Designing a minibinder against a bacterial nuclear transport factor 2 family protein

The target is a bacterial protein of the nuclear transport factor 2 family.

Target sequence: MNKENLVPRVIQYFQKIDAGDSSYLDLFSEDVDFYFPKFGQAKGKSALVEFGNRIGSSLSSIWHDIEGFQITTSGNKVIVEGQEGGVMSDGTPWPDNKLSTGRFCSVFEFNEELISRMYVYVDPDFPSRDLERIAVLAEEK

Starting binder: SEVERLQEELKEAQLEYARLRKQYKSADGEERERLEAQIARVYRLIGRLQRELNRAQEEERARRRRQ

Here is the predicted structure of the unmutated complex.
């Protein structure tokens, strides 16, 4: 396995997601192990499709600051720390860049040239509407 | 302030990006090509604004803590 190909494939994933390009599914193994907070852990490309349909119904757009990514590699793993944002279907842009800045971490593992595991660590309350839970951490305003 | 200005510019760019993406779904021909160019420019602008805002916010927090 040529490790040099792993990071470009991860970058392609984010580019395809932001473009709404369903061919992002071609980057994954059939039995991919997927995790996203509140959706949970699931296996298979069908889980990715289900997740995409559910999250996509709430979003008008999504983007990732790919140039700003901090990327770490270890063996067949690629770890991305970065920032993302979007606009909810109701027109609300996020993050607010006050309570949250759209920071996320995604961990990819590869089997050969295909992503076999993708775990996403992000606050799924994109527009920061659960103010009761996060107020204890916010700076006083 | 610089932070407030950047926050507003970023919000405006995100809304424009969403609007362009919506128009793109129903576009064809030359309109589609024009929208692709506009989308690419706004996509890059969003990234630049986010990074500028990060720096401005860090600077503002540092000034507050020194006082």
């Amino acid at each position: 396995m040529n490790k040099e190909n792993l990071v470009p494939r991860v970058i392609q994933y984010f580019q395809k997601i932001d473009a709404g390009d369903s061919s992002y599914l071609d980057l994954f193994s059939e039995d991919v192990d997927f995790y996203f907070p509140k959706f949970g852990q699931a296996k298979g490309k069908s889980a990715l499709v289900e997740f995409g349909n559910r999250i996509g119904s709430s979003l008008s757009s999504i983007w990732h600051d790919i140039e700003g990514f901090q990327i770490t590699t270890s063996g067949n793993k690629v770890i991305v720390e970065g920032q993302e944002g979007g606009v909810m279907s109701d027109g609300t842009p996020w993050p607010d860049n006050k309570l949250s800045t759209g920071r996320f971490c995604s961990v990819f593992e590869f089997n050969e040239e295909l992503i076999s595991r993708m775990y996403v660590y992000v606050d799924p309350d994109f527009p920061s509407r659960d103010l009761e839970r996060i107020a204890v951490l916010a700076e006083e305003k | 302030s610089e932070v407030e200005r950047l926050q507003e510019e970023l919000k405006e760019a995100q809304l424009e990006y969403a609007r362009l993406r919506k128009q793109y779904k129903s576009a064809d021909g030359e309109e589609r090509e024009r929208l692709e160019a506009q989308i690419a420019r706004v996509y890059r602008l969003i990234g630049r604004l986010q990074r500028e805002l990060n720096r401005a916010q860090e600077e503002e927090r540092a000034r507050r803590r020194r006082q």

All structures and binding effects described here are computed predictions, not measurements.

1. Can a binder with lysine in place of Arg51 out-bind the starting design? No, it is predicted to fall short. Arg51, on the binder's second helix, rests against the target's Asp65 and forms salt bridges with Asp65 and Glu67. Lysine keeps the positive charge but only grazes Glu67, which suggests that this acidic patch suits arginine's longer reach and broad charged tip. The starting design remains the template, the best design so far and the basis for the next step.

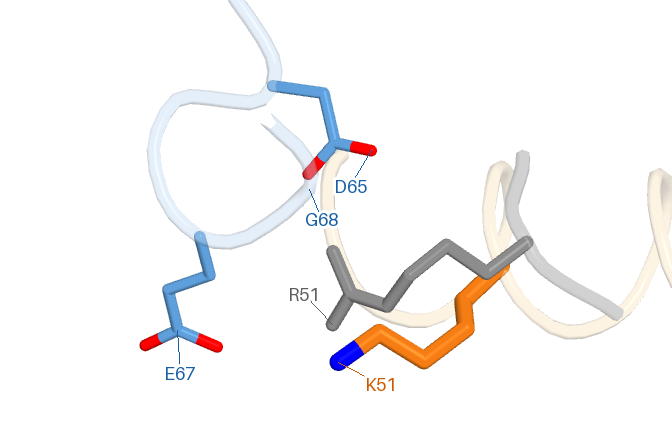
Lysine in place of binder Arg51, with the old side chain gray, the new one orange, and the target's Asp65, Glu67 and Gly68 blue. Dashes in these pictures mark polar contacts in a single prediction; the text counts only contacts that most of the models share.

2. Do histidine in place of Leu15, alanine in place of Arg64 and methionine in place of Arg65 improve binding? No, predicted binding is worse. Leu15, on the first helix, sits against the target's nonpolar Val87 and Pro93, which the more polar histidine only skims. Binder Gln7 also loses touch with target Lys98. Binder positions 64 and 65 make no lasting contact before or after, so histidine is the likeliest culprit, though this step does not isolate it.

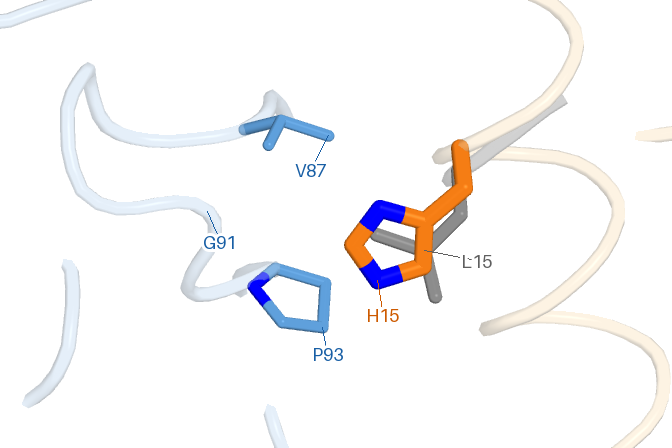
Histidine in place of binder Leu15, with the target's Val87, Gly91 and Pro93.

3. Is the binder better, worse or equivalent with lysine in place of Arg64? It is predicted to be about equivalent. Neither side chain engages the target steadily from this spot near the end of the second helix, and the charge is unchanged. The template keeps Arg64.

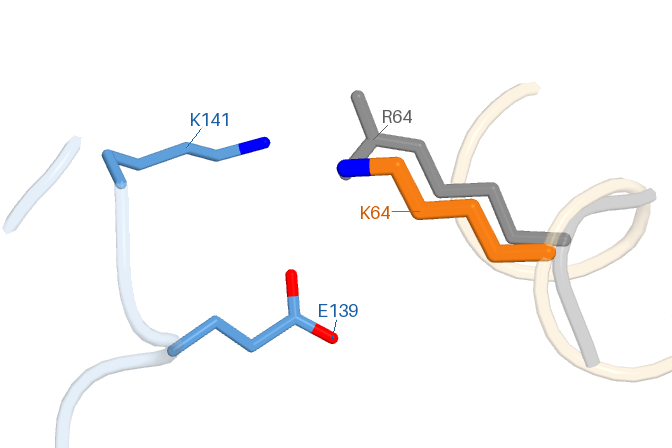
Lysine in place of binder Arg64, with the target's Glu139 and Lys141.

4. Is serine in place of Asn54 likely to make the binder stickier? No, it is predicted to be far less sticky. Asn54 forms a hydrogen bond with the target's Gln83, a residue that serine scarcely reaches. Serine can make hydrogen bonds too, but it is probably too short to make this one. Asn54 stays.

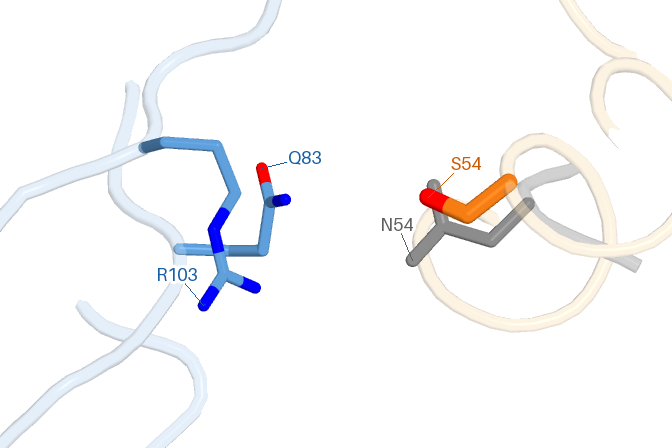
Serine in place of binder Asn54, with the target's Gln83 and Arg103.

5. What does arginine in place of Gln7 do to the strength of the complex? It strengthens the modelled complex. Like glutamine, arginine hydrogen-bonds to the backbone of the target's Asn97 and lies against Lys98, but it also settles against Asn97 itself. That closer fit seems to outweigh the cost of bringing a positive charge near Lys98. Arg7 joins the template.

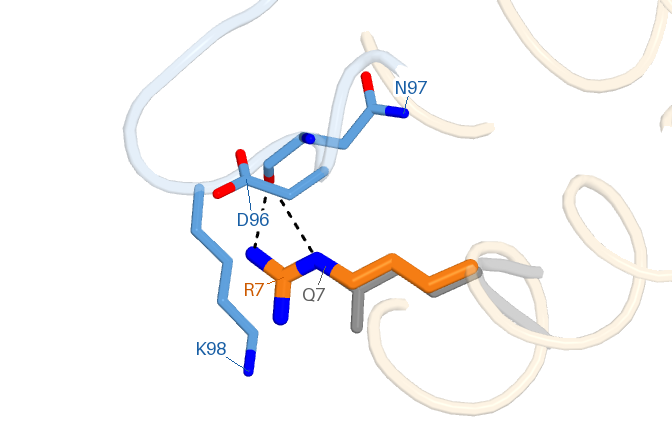
Arginine in place of binder Gln7, with the target's Asp96, Asn97 and Lys98.

6. Does glutamate in place of Ala18 represent an improvement? No, the prediction is a regression. Alanine touches the target's Val87, and glutamate keeps that contact while adding a hydrogen bond to Ser60. The contacts alone do not explain the loss, although placing a charge beside nonpolar valine may be costly. Ala18 stays.

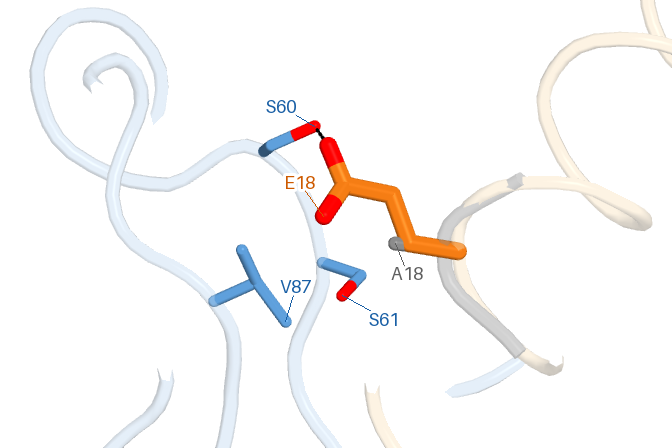
Glutamate in place of binder Ala18, with the target's Ser60, Ser61 and Val87.

7. Can glycine in place of Leu15 let the binder outdo the template? No, its predicted binding falls far short. With no side chain, position 15 lets go of the target's Val87 and Pro93. Among other shifts, binder Gln14 loses its contacts with target Gly86 and Pro93. Both replacements tried for Leu15 thus give up nonpolar packing, and flexible glycine may also destabilize the helix.

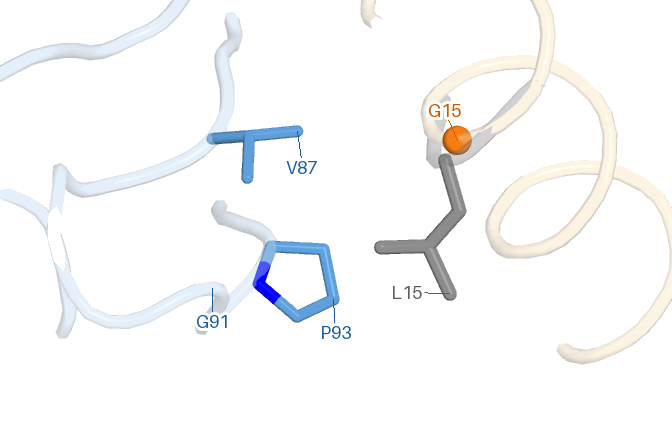
Glycine in place of binder Leu15, with the target's Val87, Gly91 and Pro93.

8. Does valine in place of Ile46 make the binder hold the target better? No, computed binding stays about the same. Both branched, nonpolar side chains lean on the target's Trp63, so being a carbon shorter appears to matter little. A new backbone hydrogen bond between binder Tyr43 and target Trp63 brings no evident net gain, and the template is unchanged.

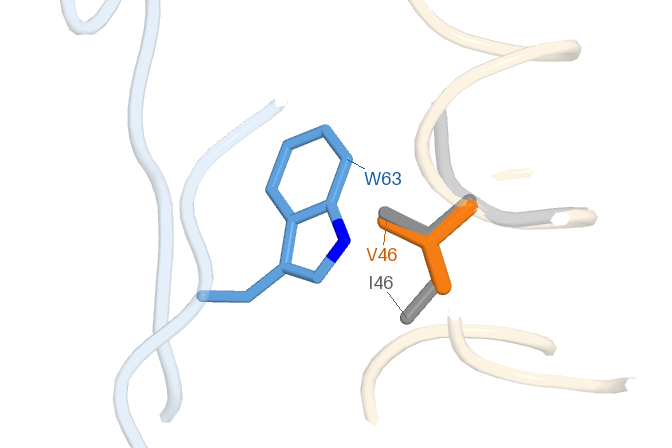
Valine in place of binder Ile46, with the target's Trp63.

9. With histidine in place of Lys11, histidine in place of Arg21 and tryptophan in place of Tyr43, is the binder better, worse or equivalent? The prediction is roughly equivalent. His11 loses lysine's contact with the target's Pro93. His21 trades hydrogen bonds to the backbone of target Asp18 and Ala19 for one to Ser60. Trp43 still lies against target Asp18 and Trp63 but lacks tyrosine's hydrogen bonds. Meanwhile, binder Leu10 and Gln14 pick up contacts with target Asn97. Gains and losses may cancel, and none of these mutations is kept.

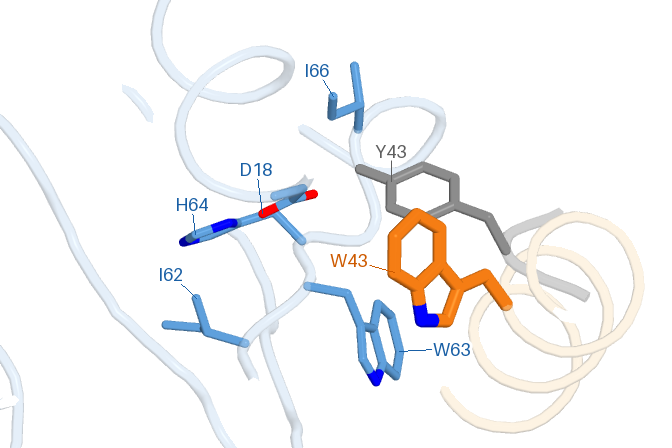
Tryptophan in place of binder Tyr43, with target residues including Asp18, Trp63 and His64.

10. Is methionine in place of Arg51 likely to make the binder stickier? No, it is expected to be less sticky. Methionine is long but uncharged, so the salt bridges to the target's Asp65 and Glu67 vanish, and no stable contact replaces them. Together with step 1, this suggests that the position needs both a positive charge and the shape to deliver it.

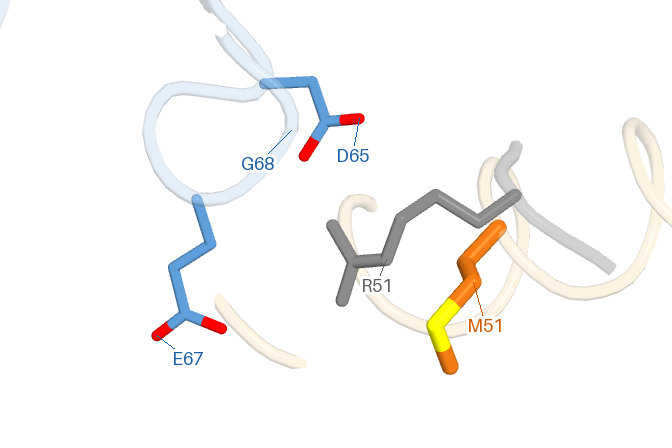
Methionine in place of binder Arg51, with the target's Asp65, Glu67 and Gly68.

11. How does methionine in place of Ile46 affect the strength of the complex? It is predicted to strengthen it. Methionine rests on the target's Trp63 just as isoleucine does, while binder Gln50 comes off that ring. These contacts offer no clear reason for the gain, though a flexible, sulfur-containing chain may fit the ring better than branched isoleucine or valine. Met46 enters the template.

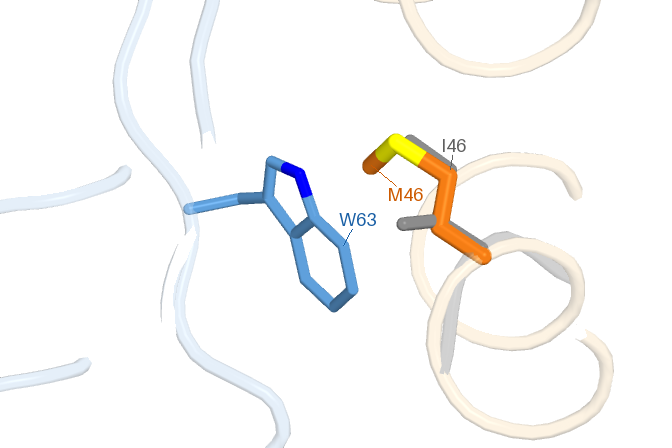
Methionine in place of binder Ile46, with the target's Trp63.

12. Do methionine in place of Tyr43, lysine in place of Arg51 and proline in place of Leu53 add up to an improvement? No, they bring a large regression in predicted binding. Met43 still meets the target's Trp63 but loses tyrosine's hydrogen bonds to Asp18 and the His64 backbone. Lys51 pairs with target Asp65 but not Glu67. Pro53 only brushes target Asn97, where leucine sits firmly, and proline tends to distort a helix. Any of these could contribute, and all are dropped.

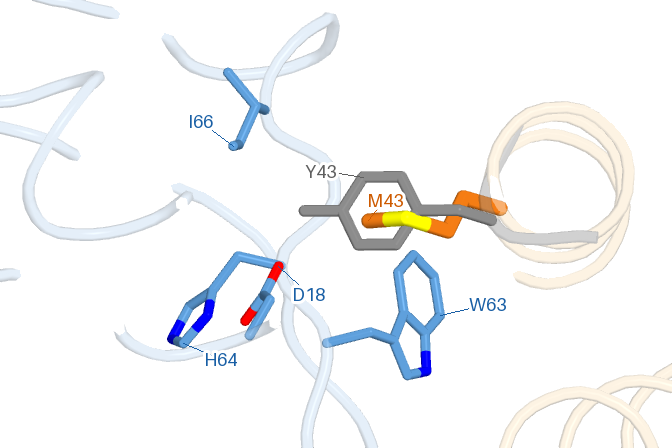
Methionine in place of binder Tyr43, with the target's Asp18, Trp63, His64 and Ile66.

13. Can a variant with valine in place of Met46, aspartate in place of Asn54 and arginine in place of Gln57 out-bind the template? No, it is computed to fall far short. Val46 stays on the target's Trp63, although steps 8 and 11 suggest that it serves less well than methionine. Asp54 loses the hydrogen bond to target Gln83, and Arg57 touches target Asn97 without glutamine's bond to its backbone. The loss at position 54 echoes step 4, but the blame cannot be pinned on one mutation.

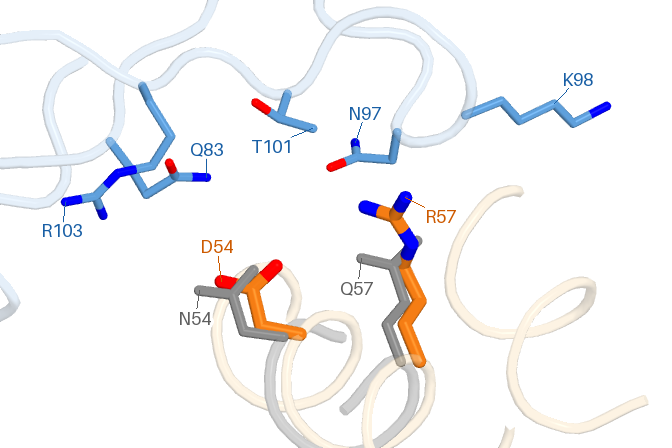
Arginine in place of binder Gln57 and aspartate in place of Asn54, with target residues including Gln83, Asn97 and Lys98.

14. Do methionine in place of Gln14, leucine in place of Glu16 and glutamine in place of Met46 improve binding? Yes, predicted binding goes up. Met14 exchanges hydrogen bonds to the backbone of the target's Gly86 and Trp94 for packing against Trp63, Pro93 and Trp94. Gln46 stays against target Trp63 and adds a hydrogen bond to it, and binder Leu10 now reaches that ring too. Position 16 has no steady contact either way. Enclosing the tryptophan more fully may explain the gain, but the credit belongs to the set, and all three mutations enter the template.

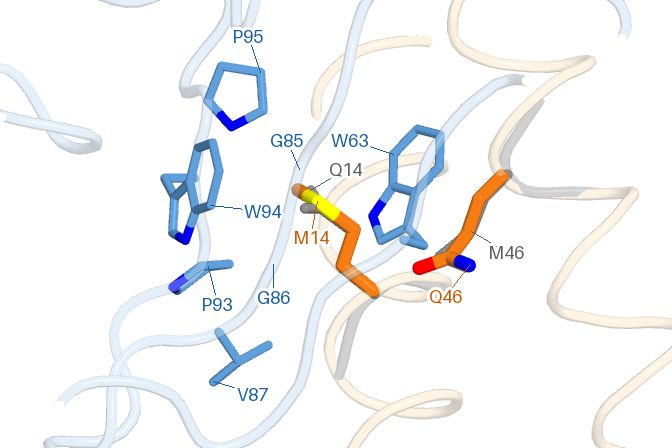
Methionine in place of binder Gln14 and glutamine in place of Met46, with target residues including Trp63, Pro93 and Trp94.

15. Does methionine in place of Gln50 give a better, worse or equivalent binder? It gives one predicted to be about equivalent. Methionine keeps the contact with the target's Gln83 and swaps a hydrogen bond to Asn97 for packing against Trp63 and Pro95, while binder Met14 slips off target Pro93. The trade looks even, and Gln50 stays.

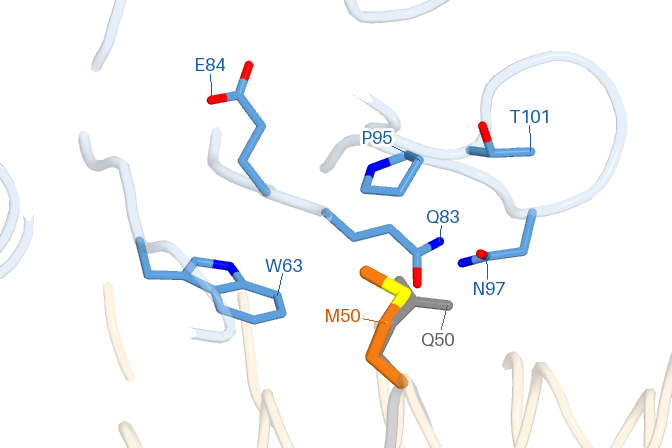
Methionine in place of binder Gln50, with target residues including Trp63, Gln83, Pro95 and Asn97.

16. Is asparagine in place of Tyr17 likely to make the binder stickier? No, the modelled binder is far less sticky. Tyrosine lies across the target's Ser61 and Trp63 and hydrogen-bonds to the Asp18 backbone, whereas the much smaller asparagine just grazes Ser61. Binder Leu10 and Met14 also lose their hold on target Trp63, so the tyrosine ring may help organize its neighbors. Tyr17 stays.

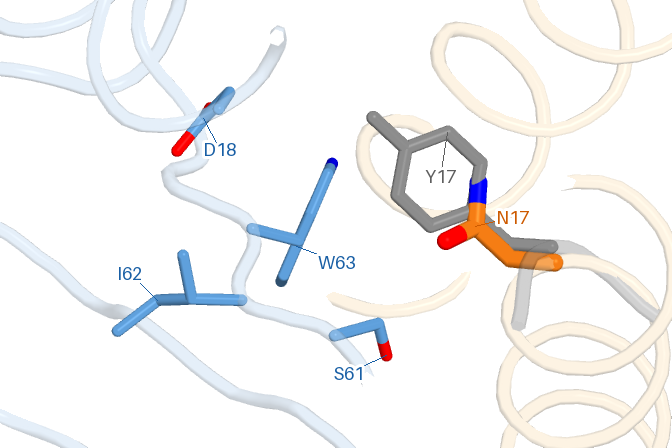
Asparagine in place of binder Tyr17, with the target's Asp18, Ser61, Ile62 and Trp63.

17. What does arginine in place of Lys11 do to the strength of the complex? Nothing notable is predicted. Both long, positively charged side chains rest against the target's Pro93, and arginine finds no additional partner. The template keeps Lys11.

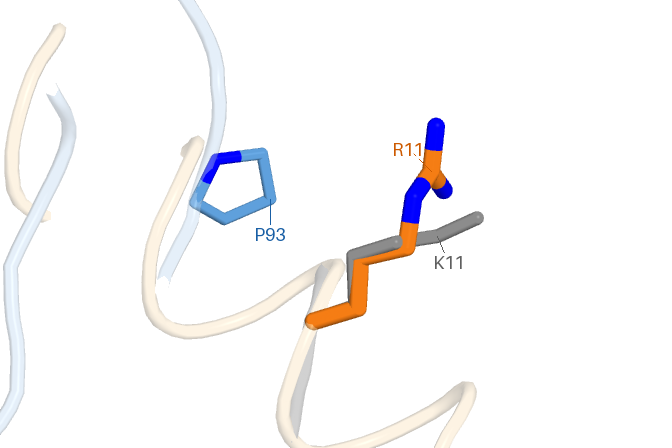
Arginine in place of binder Lys11, with the target's Pro93.

The best design overall comes from step 14 and is predicted to bind far better than the starting binder, with a confidently modelled interface. It carries arginine in place of Gln7, methionine in place of Gln14, leucine in place of Glu16 and glutamine in place of Ile46.

Final binder: SEVERLREELKEAMLLYARLRKQYKSADGEERERLEAQIARVYRLQGRLQRELNRAQEEERARRRRQ

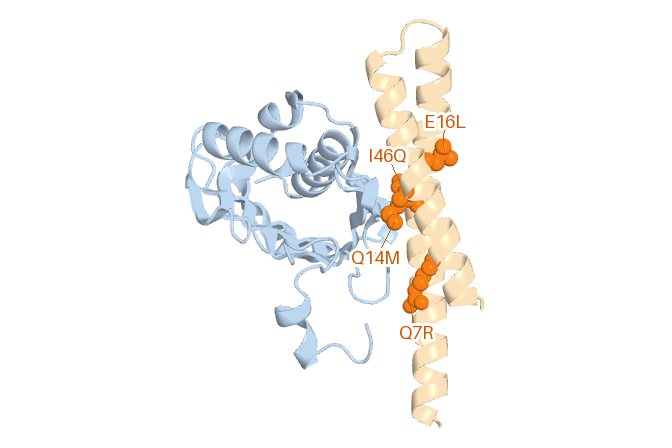
The whole final complex, with the target pale blue, the binder pale orange and the side chains that differ from the start as orange spheres.

The predictions favor a binder that surrounds the target's Trp63 from both helices, using Leu10, Met14, Tyr17, Tyr43 and Gln46. The large aromatic residue at binder position 17 looks especially important. Position 46 is more tolerant: methionine does better than isoleucine, and glutamine works alongside Met14 and Leu16. The target's Val87 and Pro93 favor nonpolar leucine at binder position 15, and alanine over glutamate at 18.

Around this center, the predictions favor polar side chains with the reach to meet their partners: Arg51 for the target's Asp65 and Glu67, Asn54 for its Gln83, and Arg7 for its Asn97 and Lys98. Binder positions 11, 50 and 64 tolerate the single mutations tried, without benefit. The changes to avoid are shrinking Leu15, Tyr17 or Asn54, replacing Arg51 even with lysine, and probably putting proline inside a helix.